# Substitutions in a nanobody against a ThuA domain-containing protein

The target is a ThuA domain-containing protein from Bacillales.

Target sequence: MTKYVGNGGSWLAWHSGLASFPVEGAYIKMLKGYFLYHPEKLHLVHYKAFANNSVLPSTTSFEIVDEHYFVHCDSENTNVFLYSESIDGQSAAGWSHSFGEGKVCCLTPAHNKEGLLNEEFLEILRNCVNWLILR

Starting nanobody, numbered sequentially: EVQLVESGGGLVQPGGSLRLSCAASDYLDDFILMGWYRQAPGKGREFVAAIFLNGGTLYADSVKGRFTISRDNSKNTVYLQMNSLRAEDTAVYYCAALGLSPYGEQYWGQGTQVTVSS

A model of the two together, with the target as the first chain:
Amino acid sequence: MTKYVGNGGSWLAWHSGLASFPVEGAYIKMLKGYFLYHPEKLHLVHYKAFANNSVLPSTTSFEIVDEHYFVHCDSENTNVFLYSESIDGQSAAGWSHSFGEGKVCCLTPAHNKEGLLNEEFLEILRNCVNWLILR
Amino acid sequence: EVQLVESGGGLVQPGGSLRLSCAASDYLDDFILMGWYRQAPGKGREFVAAIFLNGGTLYADSVKGRFTISRDNSKNTVYLQMNSLRAEDTAVYYCAALGLSPYGEQYWGQGTQVTVSS
């Protein structure tokens, strides 16, 4: 997997894909972040997305009832463009970077269909796919 | 067990048009995005177009303005209208979908041949 991305492949790690591997594995080092925990109950989560020169053309925010994923993120070595906040705290929620000749984008939203159908999230996802594949 | 079945490929002259269809075995609203890739002989698979659940679209620069992706939920089908076809559009065209699930399962069709030739 990391060899594919290093050779110019594109990778989207999404929600539970952030939780599936040991912290010290090559996959987690490629992602530059990993899952820490989530509360047992879904909560209203506020997401703030910030425009940058690569992935997102505009700043926006939205709210969904979600499984609030808290992650560690190597923010000095990746581009964090999405943050999350709920009654349980704050976390990085979307980040992107180059890996060898390839690209990696990671997103924590969303656990359920209602979150995945949120228009602001879908626009963020579309911009991520555009950056991963077309830019 | 999602299945994607492409149809509508064929032989066409330069400047001609074709419409590809991708029939899905599940409702289209079960995919967060669907799209088309193509692969010419001896080359890697190349992105062509995608349509998202909210109707947003993406196109490769090489097809922008000539190809249009659309969806018809009543027929569980995604279409690729290909106009002003060129020889370099000759390829096997694959339908692809990304599942509306936290695991993001990918699904691929078997492909349909498009040949643009005099």

Every structure and binding verdict here comes from prediction, not measurement.

## Trial 1

The first substitution is S to T at position 101 in CDR3, where serine grazes target W14 and L116. If it is introduced, the predicted verdict for binding is essentially no change. Threonine grazes only W14, so its extra methyl group apparently finds little to rest on. The starting design remains the parent, the best design so far.

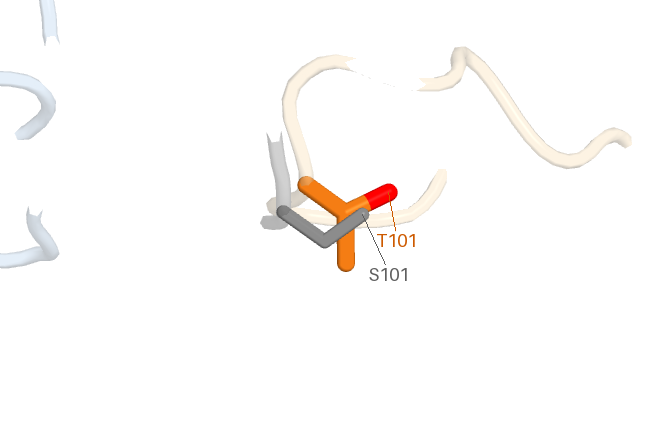
S to T at position 101, with the old side chain gray and the new one orange; target residues, blue in close-ups, are too distant to appear. Dashes in these pictures mark polar contacts in a single prediction; the text follows the consensus of the predictions, so the two can differ.

## Trial 2

The substitution is L to M at position 58 in CDR2, where leucine lies against target helix residues R126, V129 and N130. The variant is computed to be strongly detrimental and has no reliable pose. Methionine is also hydrophobic, but longer and more flexible, which suggests that this site depends on leucine's branched shape.

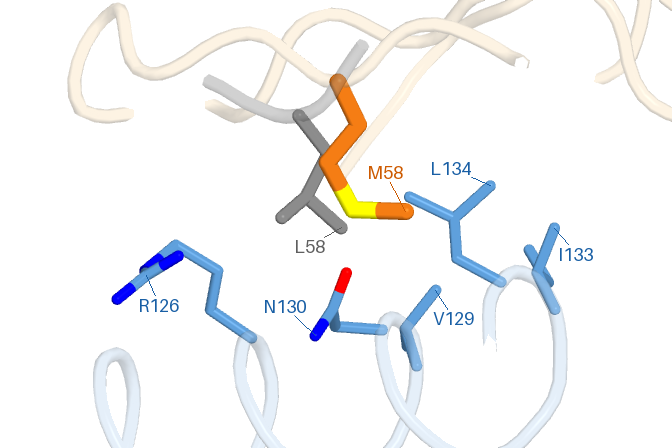
L to M at position 58, with target R126, V129, N130, I133 and L134.

## Trial 3

This trial combines N to Q at position 54 and G to A at position 56, both in CDR2. The asparagine hydrogen-bonds to target E119 and rests on L122, while the glycine skims target R126. In predicted binding, the advantage goes to the parent by a wide margin.

No dependable pose emerges. A longer amide could misplace the hydrogen bond, or alanine could strain a turn that needs glycine, but the two effects cannot be separated.

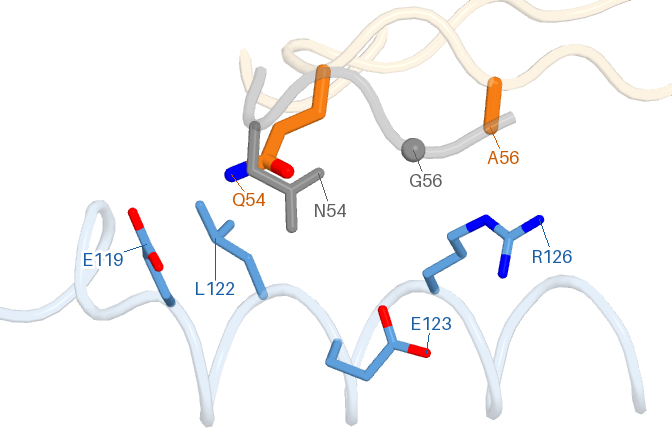
N to Q at position 54 and G to A at position 56, with target E119, L122, E123 and R126.

## Trial 4

Here I to F at position 32 in CDR1 accompanies Y to V at position 59 in CDR2. The isoleucine nestles among target W14, L122 and L125, and the tyrosine brushes target L134. With both substitutions in place, modelled binding is far weaker than for the parent.

The pose is uncertain. A rigid ring may crowd the hydrophobic patch that isoleucine occupies, although the valine could also be responsible.

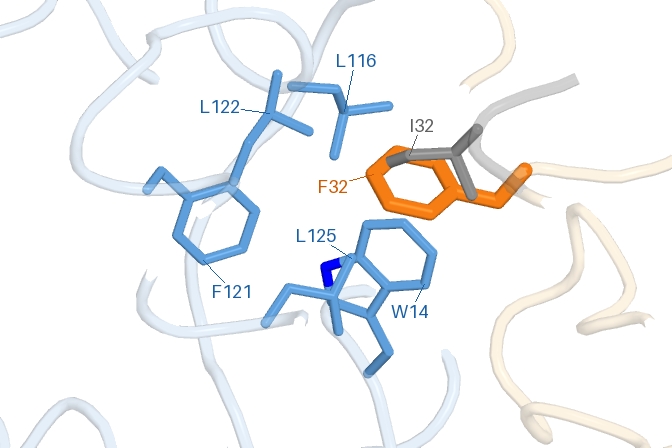
I to F at position 32, with target W14, L116, F121, L122 and L125.

## Trial 5

The substitutions are L to F at position 53 in CDR2 and G to Y at position 104 in CDR3. The leucine sits on target L117, and the glycine just reaches target W14. The pair is predicted to be unfavorable for binding.

The variant cannot be placed with confidence. Either new ring might be too bulky for its site, and losing glycine might also restrict CDR3.

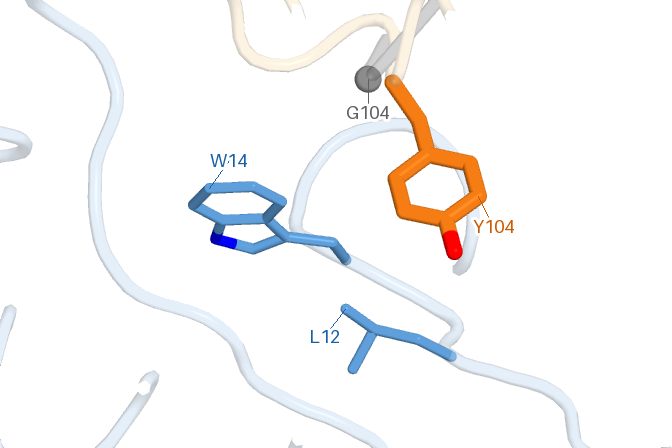
G to Y at position 104, with target L12 and W14.

## Trial 6

The substitution I to Y at position 32 replaces the side chain lying against target W14, L122 and L125. As a result, much of the predicted affinity is lost, and no trustworthy pose remains. This lone substitution suggests that the patch suits a compact aliphatic group better than an aromatic ring, consistent with trial 4.

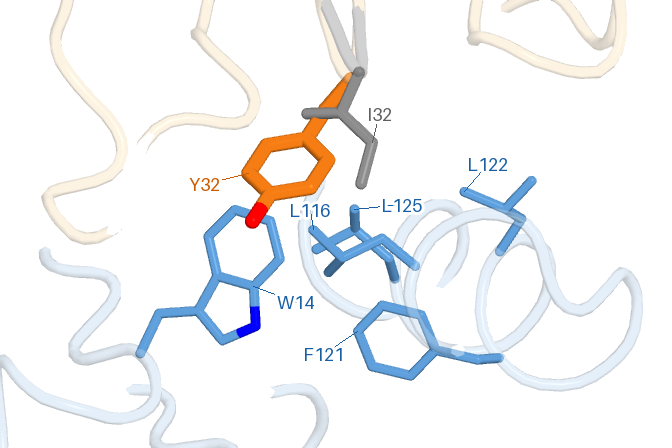
I to Y at position 32, laid onto the parent's pose, with target W14, L116, F121, L122 and L125.

## Trial 7

Next is L to I at position 33 in CDR1, where leucine lightly touches target V129. If it is introduced, the expected verdict for binding is improvement.

Isoleucine grazes both L125 and V129 of the target, contacts too slight to explain the gain. Branching close to the backbone may help to steady the neighboring binder residue I32. This variant becomes the parent.

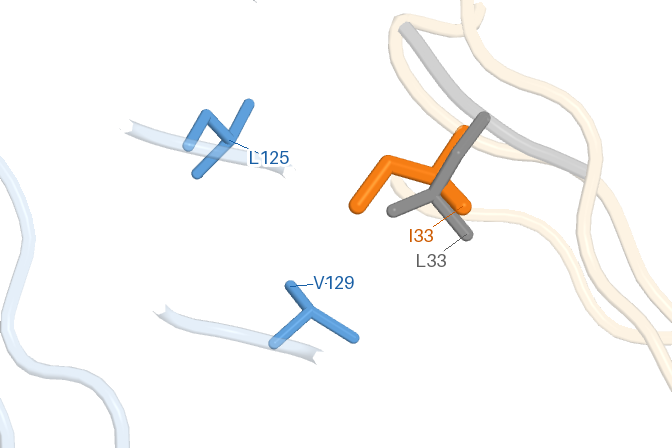
L to I at position 33, with target L125 and V129.

## Trial 8

The substitution is L to I at position 53, where leucine rests on target L117. The computed verdict is beneficial. Isoleucine keeps that contact and adds target L122, so moving the branch probably fits the same hydrophobic volume more snugly against the two leucines. The substitution is carried forward.

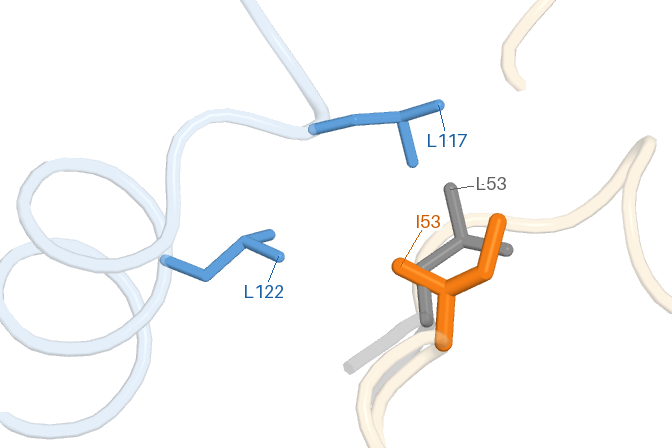
L to I at position 53, with target L117 and L122.

## Trial 9

This trial pairs D to S at position 29 in CDR1 with Y to G at position 103 in CDR3. The aspartate skims target K113. In the current parent, the tyrosine lies against target W14, H15 and L116 and hydrogen-bonds to W14 and the A110 backbone. Predicted binding is roughly a tie, and the parent stays.

Serine makes no lasting contact, and glycine only brushes W14. However, binder L100 now meets target L117 and binder P102 meets target H111, so an adjustment of CDR3 may offset the missing ring.

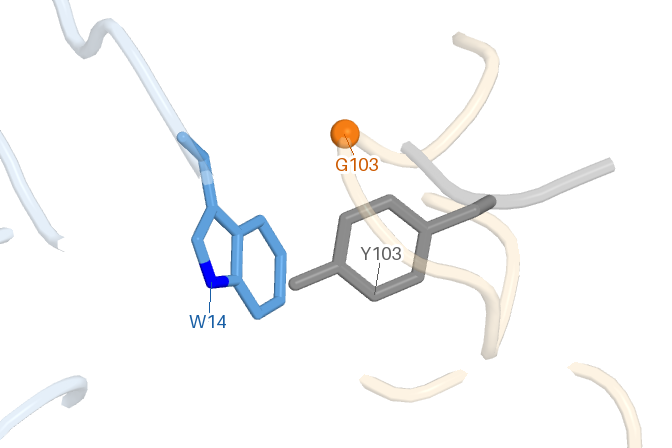
Y to G at position 103, with the parent laid onto the new pose, beside target W14.

## Trial 10

The substitution L to R at position 58 replaces the leucine on target R126, V129 and N130. With arginine in place, predicted binding is far weaker than for the parent.

The pose shifts, and arginine forms salt bridges with target E119 and E123 while still touching R126. Binder I33 settles on target L125, and binder Y37 gains target N130 and I133. Meanwhile, binder F47 loses target I133 and L134, and binder F52 loses target L125. The new charge pairs apparently cannot repay the loss of this hydrophobic packing.

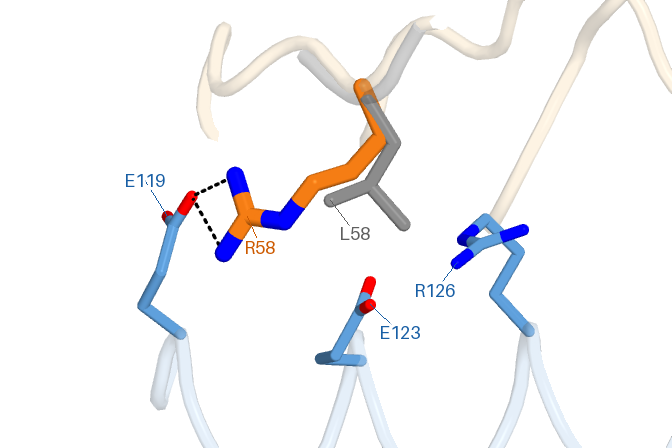
L to R at position 58, with the parent laid onto the new pose, beside target E119, E123 and R126.

## Trial 11

Here L to A at position 58 joins Y to W at position 59. The leucine covers target R126, V129 and N130, and the tyrosine grazes target L134. The modelled effect on binding is strongly unfavorable.

No convincing pose is found. Alanine probably leaves a gap against the helix, in keeping with the earlier sensitivity of position 58, but tryptophan may share the blame.

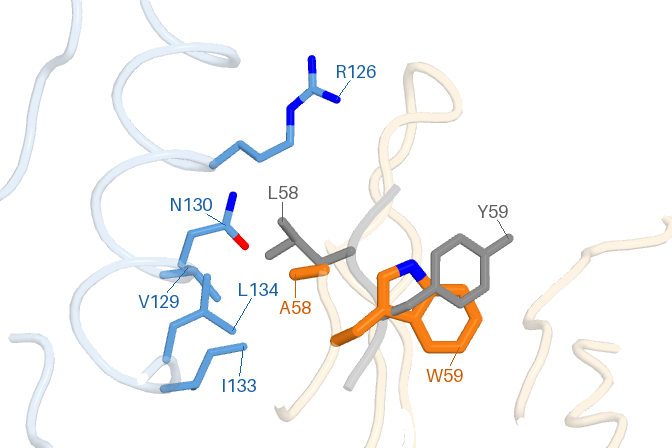
L to A at position 58 and Y to W at position 59, with target R126, V129, N130, I133 and L134.

## Trial 12

The substitutions are D to T at position 29 and P to S at position 102 in CDR3. The aspartate brushes target K113, and the proline has no consistent contact in this parent. As a result of the pair, predicted affinity is gained.

Threonine makes no stable contact, whereas serine lies against target W14 and H15 and hydrogen-bonds to the A110 backbone. Binder L100 also gains target L117, and binder Y103 gains target S16. Exchanging proline's rigid ring for a small hydrogen-bonding residue plausibly lets the loop settle, though neither substitution is tested alone. Both pass into the new parent.

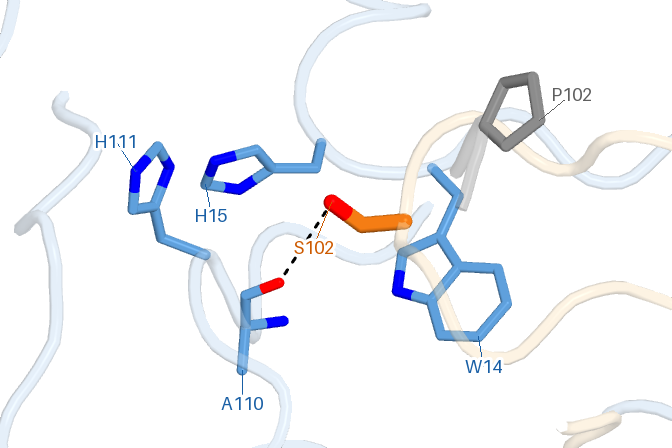
P to S at position 102, with the previous parent laid onto the new pose, beside target W14, H15, A110 and H111.

## Trial 13

The substitution is Y to K at position 59, where tyrosine just reaches target L134. If it is introduced, the predicted verdict is no appreciable change. Lysine touches L134 just as lightly, although binder I32 loses target L116. Position 59 seems peripheral enough to accept a charge. The parent is kept.

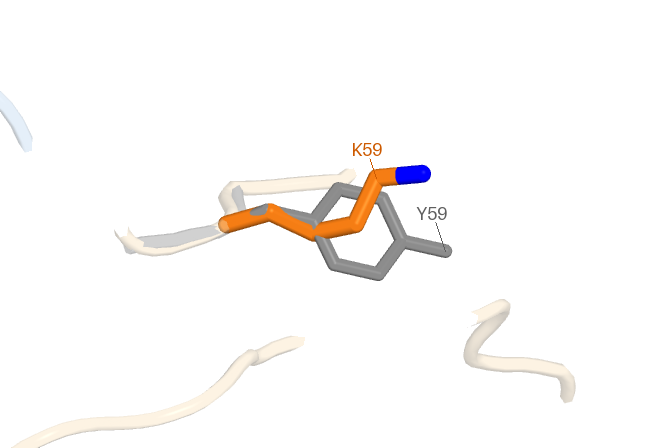
Y to K at position 59, with no target residue near enough to be drawn.

## Trial 14

Next is Y to R at position 103, where tyrosine now rests on target loop residue S16. The computed verdict is inconsequential. Arginine only skims S16, suggesting that this contact contributes little. The parent is unchanged.

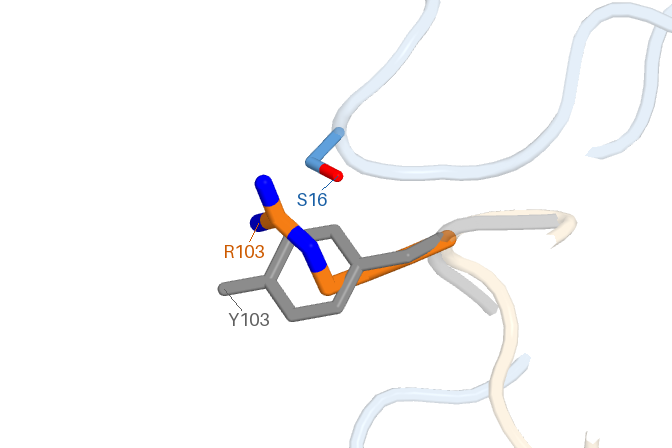
Y to R at position 103, with target S16.

## Trial 15

This trial combines I to A at position 33 and Y to G at position 103. The isoleucine grazes target L125 and V129, and the tyrosine sits on target S16. In predicted binding, the parent holds a large advantage.

Alanine has no persistent contact, and glycine brushes target W14 through G17. Binder S102 gains a backbone hydrogen bond to target S16 but loses W14 and A110, while binder F47 loses target L134. Glycine was tolerated in trial 9, which casts suspicion on lost support at position 33. That parent differed, however, so either substitution may matter.

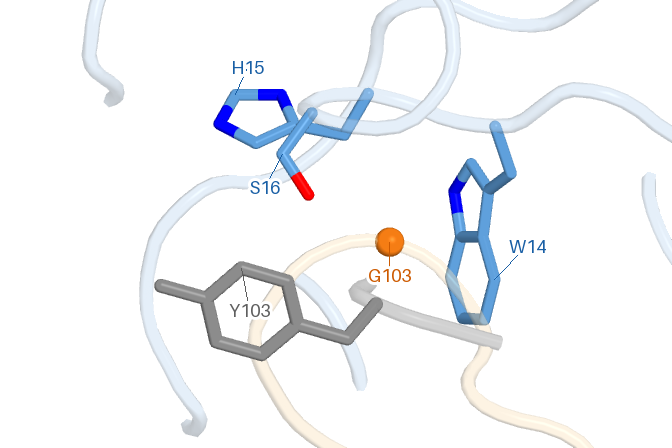
Y to G at position 103, with target W14, H15 and S16.

## The resulting design

The best design comes from trial 12 and carries D to T at position 29, L to I at positions 33 and 53, and P to S at position 102. Its predicted binding is far better than that of the starting design, and its modelled interface is moderately confident.

Final sequence: EVQLVESGGGLVQPGGSLRLSCAASDYLTDFIIMGWYRQAPGKGREFVAAIFINGGTLYADSVKGRFTISRDNSKNTVYLQMNSLRAEDTAVYYCAALGLSSYGEQYWGQGTQVTVSS

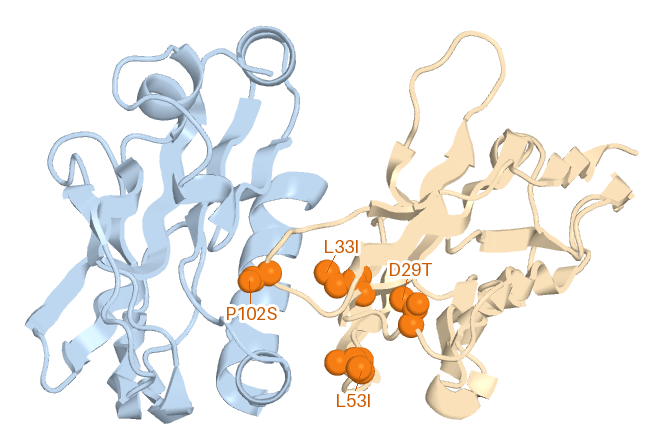
The final complex, with the target pale blue, the binder pale orange and side chains that differ from the start as orange spheres.

## What this target wants

The predictions favor branched aliphatic side chains against the target's largely helical surface: binder I32 on target W14, L116, L122 and L125, binder I53 on target L117 and L122, and binder L58 on target R126, V129 and N130. Isoleucine is also preferred to leucine at position 33. Binder F47, F52 and L100 extend the hydrophobic face, though none is varied here.

Small polar residues complete the favored interface, with binder N54 hydrogen-bonding to target E119 and binder S102 to the backbone of target A110. Binder positions 59, 101 and 103 each tolerate at least one alternative.

The predictions argue against aromatic rings at position 32 and against replacing L58, even when salt bridges result. Paired substitutions give weaker grounds for avoiding extra bulk at positions 53, 54, 56 and 104, or a smaller side chain at position 33.